# Mutating a nanobody against a bacterial lactoylglutathione lyase family enzyme

Target, a catechol 2,3-dioxygenase-like enzyme (possibly a single domain): MDWKLEVLVIPVSDVDRAKEFYAGKLGFSLDTDFAPNEHFRVVQVTPPGSACSIVFGKGLPTGSQMKGCQFVVADIAAAADQLTGAGIEHSGMVHFADGAQTPGRDPQDADYGTFVFFDDPDGNTWSVQQGKR

Starting nanobody: EVQLVESGGGLVQPGGSLRLSCAASGRTSNILAMGWFRQAPGQEREFVALINNYDGSTDYSDSAKGRFTISRDNAKNTVYLQMNSLKPEDTGVYFCAAVVLGRPLRIYWGQGTQVTVSS

In silico complex, binder last:
């Protein structure tokens, strides 16, 4: 039986700011923005090529800031350029050597060896990993 | 995959009361909020009341405040709207709505129940 992770609900303090970050700057598809009043709101965005969506808003069942979630991309240098062009602060490309985070692309250019880290405006953290080309 | 069935509508005189019910069935564990909207003839559907399934908080439109009360029976997955001091302006079709977390996140609507306030 297949299990599919389909939705991540993340905490945000300013829904419009989060919407601009994910749908505006990152260019994720805006699927839903439903606000019957000032106290309840749901916004769903979907990363290009992903079957999993991100949901944020007001009155949602969320806990602490999200940590440890990862995107996989086919071209991490292009992803880093996209983040820079959108004005999003990020780590630049890094890899891990001797258990330490080290600046630069993986020296052997291995699949899954190069990363970029960035935060959203609410301190939710994302990594981006170079997948197969 | 959530079905909503409203009941409790009818004809009532001004100043009277009605209690609407909305029973949710299907995959109800992912409902984030439930609420009531109404639509008068020739008008757009408007917000009336909402109850948050996560923390139980409630909210009302200006026209409903002080007269209407939304409540929930978790065991029956049923939401109620107690409508008191009804006015002719409250006439319309009352729709139950459920905001359901899933792929994709969806707002489900019931078929509606008619409320008529007239002498």
């Amino acid at each position: 039986m297949d299990w599919k992770l389909e939705v991540l609900v993340i905490p945000v303090s300013d829904v419009d700011r989060a919407k601009e970050f994910y749908a505006g700057k990152l260019g994720f598809s805006l699927d839903t923005d439903f606000a019957p009043n000032e106290h309840f709101r749901v916004v769903q965005v979907t990363p290009p090529g992903s079957a999993c969506s991100i949901v944020f808003g007001k009155g949602l069942p969320t806990g602490s800031q999200m940590k440890g979630c990862q995107f996989v991309v086919a071209d991490i240098a292009a992803a880093a350029d996209q983040l820079t062009g959108a004005g999003i602060e990020h780590s630049g490309m890094v890899h891990f050597a001797d258990g330490a985070q080290t600046p630069g692309r993986d020296p052997q250019d291995a699949d899954y060896g190069t990363f970029v880290f960035f935060d959203d405006p609410d301190g939710n953290t994302w990594s981006v990993q170079q997948g197969k080309r | 995959e959530v079905q909503l069935v409203e009941s409790g509508g009818g004809l009532v005189q001004p100043g009277g009361s009605l209690r609407l019910s909305c029973a949710a069935s299907g995959r109800t564990s992912n409902i984030l909020a439930m609420g009531w909207f109404r639509q008068a003839p020739g008008q757009e559907r408007e917000f009336v009341a909402l109850i948050n399934n996560y923390d139980g908080s409630t909210d009302y439109s200006d026209s409903a405040k002080g007269r209407f009360t939304i409540s929930r029976d978790n065991a029956k997955n049923t939401v109620y709207l107690q409508m008191n001091s009804l006015k002719p302006e409250d006439t319309g079709v009352y729709f139950c709505a459920a905001v359901v977390l899933g792929r994709p996140l969806r707002i489900y609507w019931g078929q509606g129940t008619q409320v008529t306030v007239s002498s």

The target site is a largely hydrophobic set of strands, including Val7, Val9, Phe34, Val42, Gln44 and Val55, bordered by loops bearing Asn37, His39, Phe40 and Pro61. The nanobody's CDR3 lies across the strands, while CDR1, CDR2 and two framework phenylalanines meet the loops.

All structures and binding effects are computed, not measured, and could be mistaken. Numbering is sequential along each chain. Mutations are in the binder, and each variant is compared with the baseline, the best design so far.

## Leu32Val/Asn52Asp/Val99Ala

In CDR1, Leu32 grazes target Phe40, Val42, Leu60 and Pro61. In CDR2, Asn52 hydrogen-bonds to the backbone of target Gly59, and in CDR3, Val99 rests on target Phe34, Phe40 and Val42. With these mutations, the binder is predicted to grip far worse. No reliable pose emerges. Smaller side chains may leave gaps, and aspartate lacks asparagine's hydrogen-bond donor.

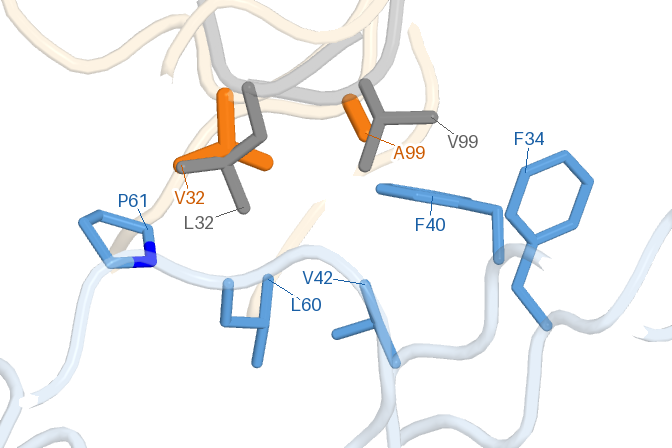
Leu32Val and Val99Ala near target Phe34, Phe40 and Val42, with old side chains gray, new ones orange and target residues blue. In every panel, a dashed line is a polar contact in that particular model; the description keeps to bonds found in a majority of the models.

## Gly102Ser/Pro104Thr/Ile107Pro

Within CDR3, Gly102 and Pro104 skim target Gln44, and Ile107 leans on target Phe34. Predicted engagement intensifies, making this variant the baseline. Ser102 and the unchanged Arg103 gain backbone hydrogen bonds to target Gln44. Thr104 stays peripheral, and Pro107 keeps the phenylalanine contact. Exchanging glycine and proline alters backbone freedom, so the three mutations may together shape the loop to fit the strands.

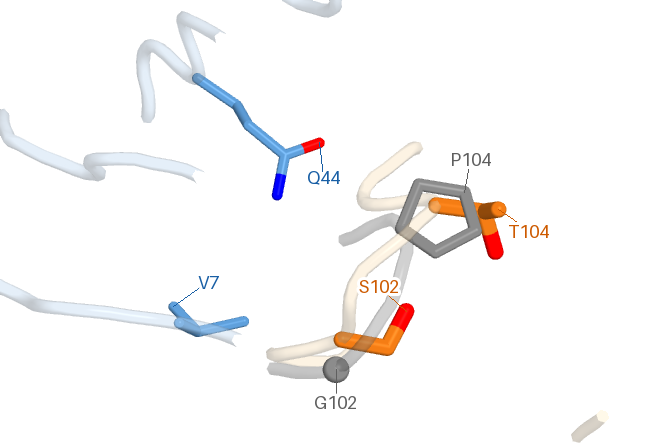
Gly102Ser and Pro104Thr beside target Val7 and Gln44.

## Asn30Gly/Pro107Val

Asn30 in CDR1 has no lasting target contact, while Pro107 sits against target Phe34. The computed outcome is negative for binding. Gly30 remains uninvolved, Val107 retains the contact, and Arg103 adds a backbone hydrogen bond to target Ser53. These contacts do not explain the loss, though both mutations could make their loops more flexible.

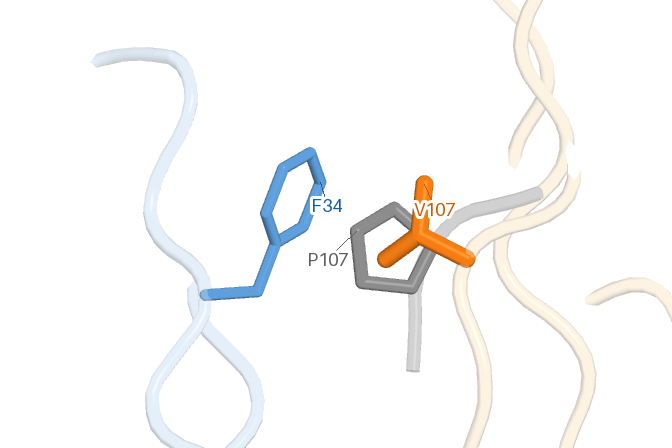
Pro107Val beside target Phe34.

## Ala33Thr/Tyr54Asn

Ala33 in CDR1 meets target Phe40, and Tyr54 in CDR2 covers target Pro61. With this pair, the modelled grip weakens. Both contacts persist, but threonine brings a hydroxyl to a hydrophobic partner, and asparagine offers no aromatic face to the proline ring. Either may be a poorer match.

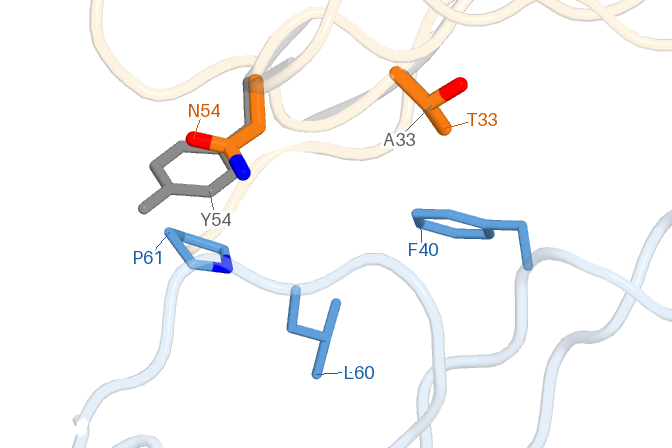
Ala33Thr and Tyr54Asn with target Phe40, Leu60 and Pro61.

## Leu101Met/Arg103Ile

In CDR3, Leu101 lies on target Val7, Val9 and Val55. Arg103 hydrogen-bonds to target Gln44, Thr46 and the backbone of Ser50 and Ala51. This variant's predicted engagement fades. Met101 reaches the same valines, whereas Ile103 touches target Glu6 and keeps only the backbone bond to Gln44. Losing arginine's hydrogen-bond donors is the likelier cause.

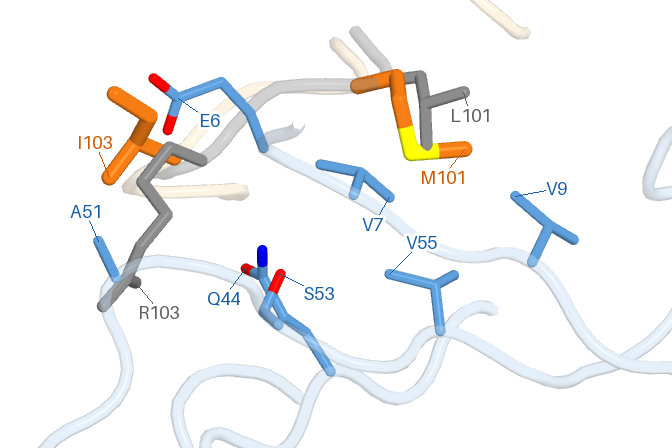
Leu101Met and Arg103Ile among target Glu6, Val7, Val9, Gln44 and Val55.

## Ser29Phe/Ala33Val/Tyr54Phe/Arg106Gly

Ser29 makes no consistent contact, Ala33 and Tyr54 meet target Phe40 and Pro61 respectively, and Arg106 brushes target Thr32. The computed effect on binding is positive, and the variant becomes the baseline.

Each position keeps its previous role, and Arg103 gains a salt bridge to target Asp31 and contact with Ser53. Binder Val99, Leu101 and Leu105 each lose an interaction. Valine matches threonine's size without its hydroxyl, so more hydrophobic packing at 33 and 54 may contribute, although no mutation is tested alone.

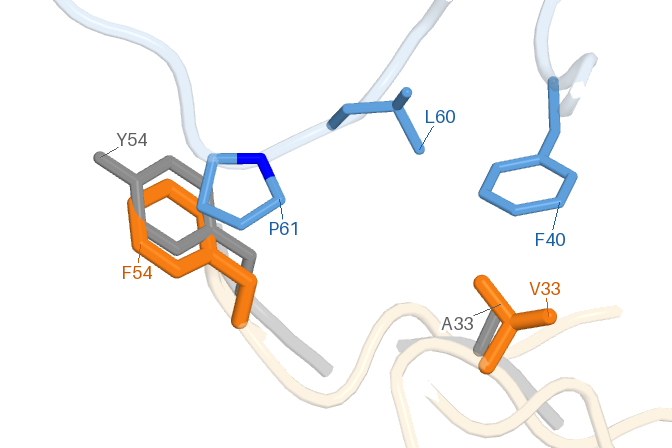
Ala33Val and Tyr54Phe with target Phe40, Leu60 and Pro61.

## Asp59Glu/Leu101Phe/Leu105Phe

Binder Asp59 hydrogen-bonds to target Asn37 and His39. Leu101 contacts target Val7 and Val9, and Leu105 spans target Thr32, Val42, Gln44 and Val55. With these larger residues, the binder is expected to hold less well.

Glu59 preserves both hydrogen bonds, Phe101 keeps only target Val9, and Phe105 meets target Val7, Val42, Gln44 and Val55. Despite some new contacts elsewhere, binder Leu50, Asn52 and Phe54 lose their hold on the target loops. The added bulk may tilt CDR2 away.

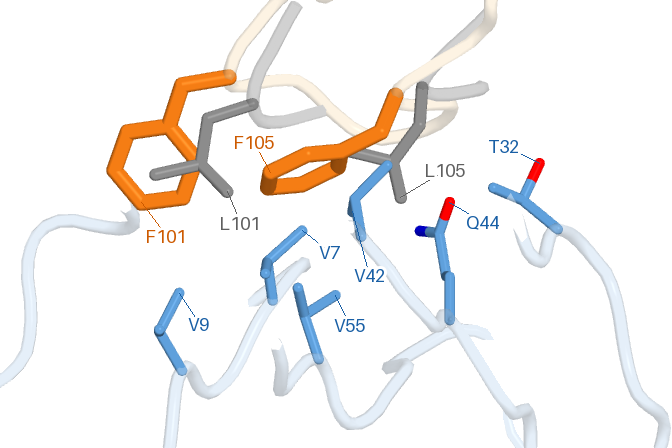
Leu101Phe and Leu105Phe over target Val7, Val9, Val42 and Val55.

## Val33Tyr/Phe54Tyr/Val99Tyr/Arg103Glu

Val33 and Val99 share target Phe40, with Val99 also reaching Phe34, and Phe54 covers target Pro61. Arg103 pairs with target Asp31 amid several hydrogen bonds. Predicted engagement falls sharply, and no dependable pose is found. Tyrosines may crowd the spaces the valines filled, and glutamate would put a negative charge near the target's aspartate.

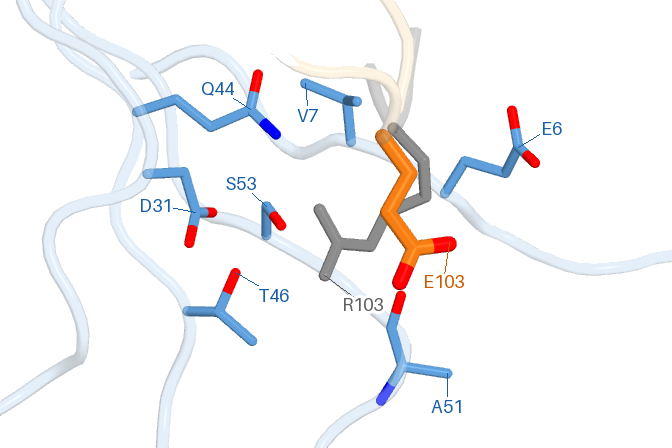
Arg103Glu near target Glu6, Asp31, Gln44 and Thr46.

## Ile31Arg/Asn53Pro

Neither Ile31 in CDR1 nor Asn53 in CDR2 keeps a regular target contact. The computed outcome is positive for binding, and both mutations enter the baseline. Arg31 just reaches target Pro61, while Pro53 stays off the interface. Leu101 trades target Val7 for Pro61, Leu32 leaves that proline, and Val99 leaves target Phe40. The contacts offer no clear explanation, but proline may stiffen CDR2 in a useful shape.

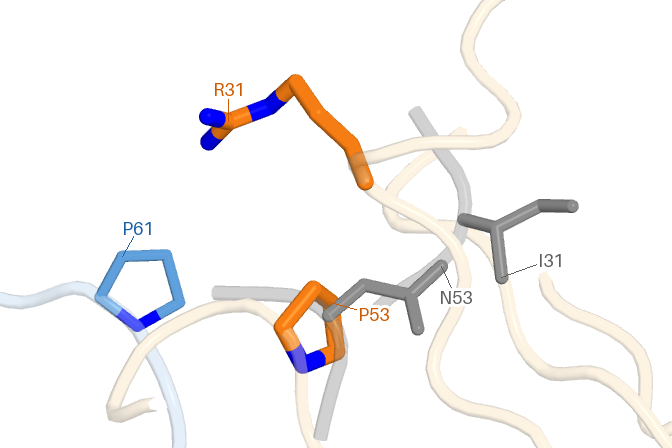
Ile31Arg and Asn53Pro with target Pro61.

## Arg31Ile/Val33Leu/Ser57Thr/Pro107Val

Arg31 grazes target Pro61, Ser57 has no stable partner, and Val33 and Pro107 contact target Phe40 and Phe34 respectively. With these mutations, the predicted grip is far weaker.

Ile31 and Thr57 make no lasting contact, while Leu33 and Val107 keep their partners. A few hydrophobic contacts return, but Leu50 leaves target Phe40, Asn52 loses its bond to target Gly59, and Leu101 leaves target Pro61. The longer Leu33 may displace CDR2, and Val107 may loosen CDR3.

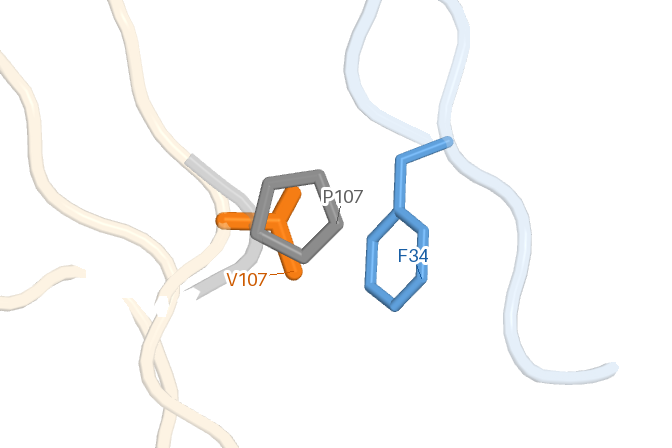
Pro107Val next to target Phe34.

## Phe54Thr/Val99Pro/Leu105Phe

Phe54 rests on target Pro61, Val99 on target Phe34, and Leu105 on target Val42, Gln44 and Val55. This variant's modelled engagement drops steeply, leaving no trustworthy pose. Threonine removes an aromatic face, proline may distort the base of CDR3, and Phe105 may again be too bulky.

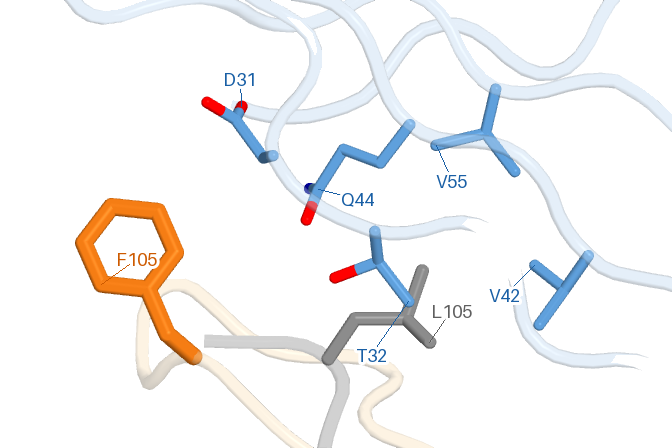
Leu105Phe, laid onto the baseline's pose, near target Val42, Gln44 and Val55.

## Phe54Ile/Leu101Ile/Ser102Glu/Arg103Leu

Phe54 and Leu101 both touch target Pro61. The Ser102 backbone bonds to target Gln44, and Arg103 links target Asp31, Gln44, Thr46 and Ala51. The computed effect on binding is strongly negative. Without a credible pose, the cause is uncertain. Leucine cannot replace arginine's salt bridge, and Glu102 adds negative charge near an acidic patch.

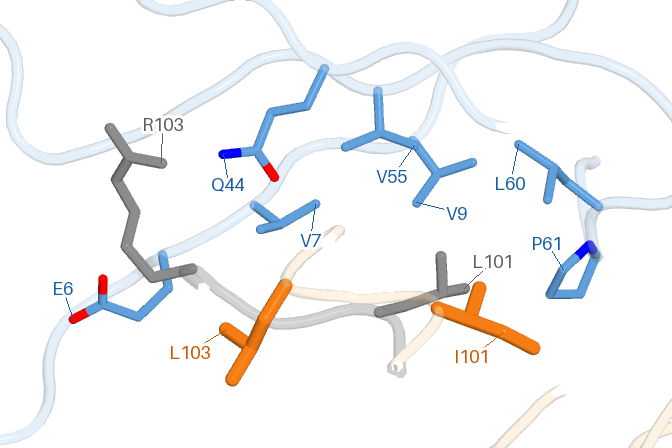
Leu101Ile and Arg103Leu near target Glu6, Val7, Gln44 and Pro61.

## Gly56Asp/Thr104Asn

Gly56 in CDR2 and Thr104 in CDR3 have no persistent target contacts. With this pair, the binder is predicted to grip about as well as before, and the baseline stays. Neither new residue engages the target, which suggests that both positions tolerate these small polar side chains.

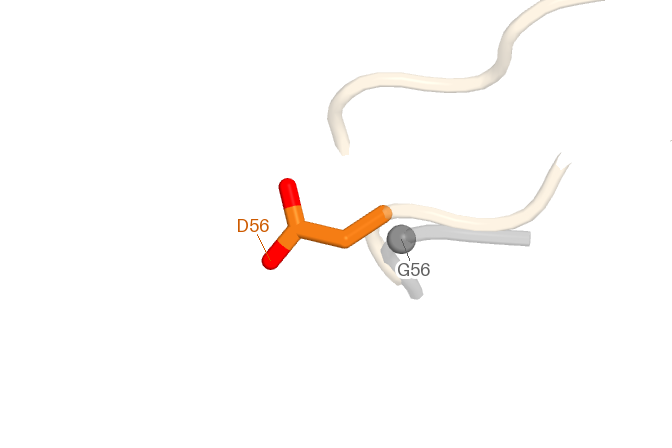
Gly56Asp, with no target residue close enough to be drawn.

## Val33Ile/Leu101Asp/Arg103Asn

Val33 contacts target Phe40, Leu101 contacts target Pro61, and Arg103 holds its network around target Asp31 and Thr46. Predicted engagement fades greatly. The model settles on no convincing pose. Aspartate would put a charge against a hydrophobic surface, and asparagine is neutral and probably too short to stand in for arginine.

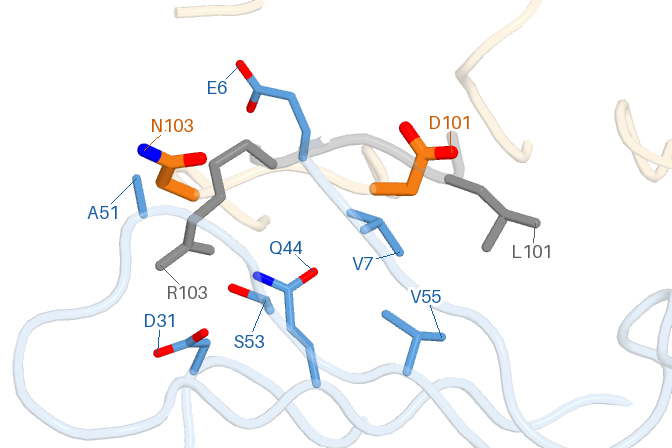
Leu101Asp and Arg103Asn near target Glu6, Val7, Asp31 and Val55.

## Phe54Tyr/Gly56Asp/Pro107Val

Phe54 lies on target Pro61, Gly56 is free of regular contacts, and Pro107 lies on target Phe34. The computed outcome is strongly negative for binding.

All three positions keep their roles, and Val99 regains target Phe40. Arg103 comes to touch target Ala51 but loses both Asp31 and Thr46. Because Asp56 appeared tolerated earlier, suspicion falls on Tyr54 and Val107, the latter perhaps letting CDR3 shift.

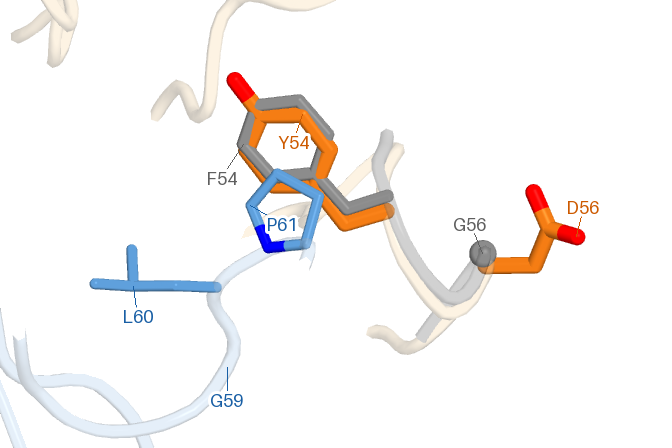
Phe54Tyr and Gly56Asp near target Gly59, Leu60 and Pro61.

## What the predictions favor

The best design is the Ile31Arg/Asn53Pro variant, which also carries Gly102Ser/Pro104Thr/Ile107Pro and Ser29Phe/Ala33Val/Tyr54Phe/Arg106Gly. It has a confidently modelled interface and is predicted to bind far better than the starting nanobody.

Final sequence: EVQLVESGGGLVQPGGSLRLSCAASGRTFNRLVMGWFRQAPGQEREFVALINPFDGSTDYSDSAKGRFTISRDNAKNTVYLQMNSLKPEDTGVYFCAAVVLSRTLGPYWGQGTQVTVSS

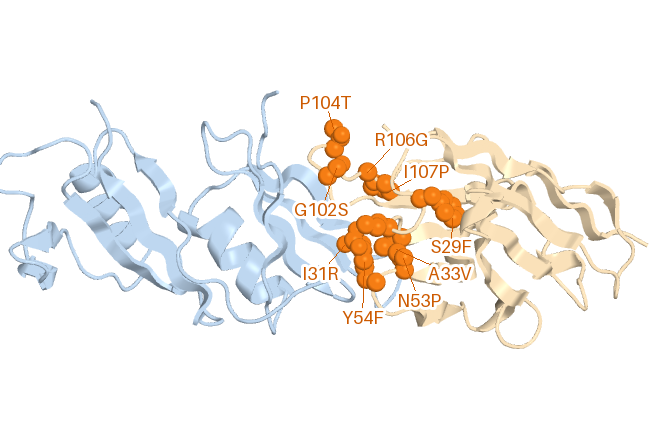
The final complex, with the target pale blue, the binder pale orange and side chains that differ from the start as orange spheres.

On the target's strands, the predictions favor arginine at binder position 103, where it pairs with target Asp31 and hydrogen-bonds to Thr46 and the Ala51 backbone. The backbone of binder residues 102 and 103 engages target Gln44. Modest hydrophobic side chains complete this face: Leu105 on target Val42 and Val55, and Val99 and Pro107 on target Phe34.

On the target's loops, they favor binder Val33 and Leu50 against target Phe40, Phe54 and Leu101 against target Pro61, and framework Phe37 and Phe47 against target Pro36. Binder Asn52 bonds to target Gly59, and binder Asp59 to target Asn37 and His39. Pro53 and Pro107 may help by restraining their loops, while positions 56 and 104 appear more permissive.

The predictions disfavor replacing Arg103, putting valine at 107, giving up the aromatic ring at 54, adding charge at 101, and enlarging the final residues at 33, 99, 101 or 105. Every variant combines mutations, so these preferences are inferred from patterns across designs.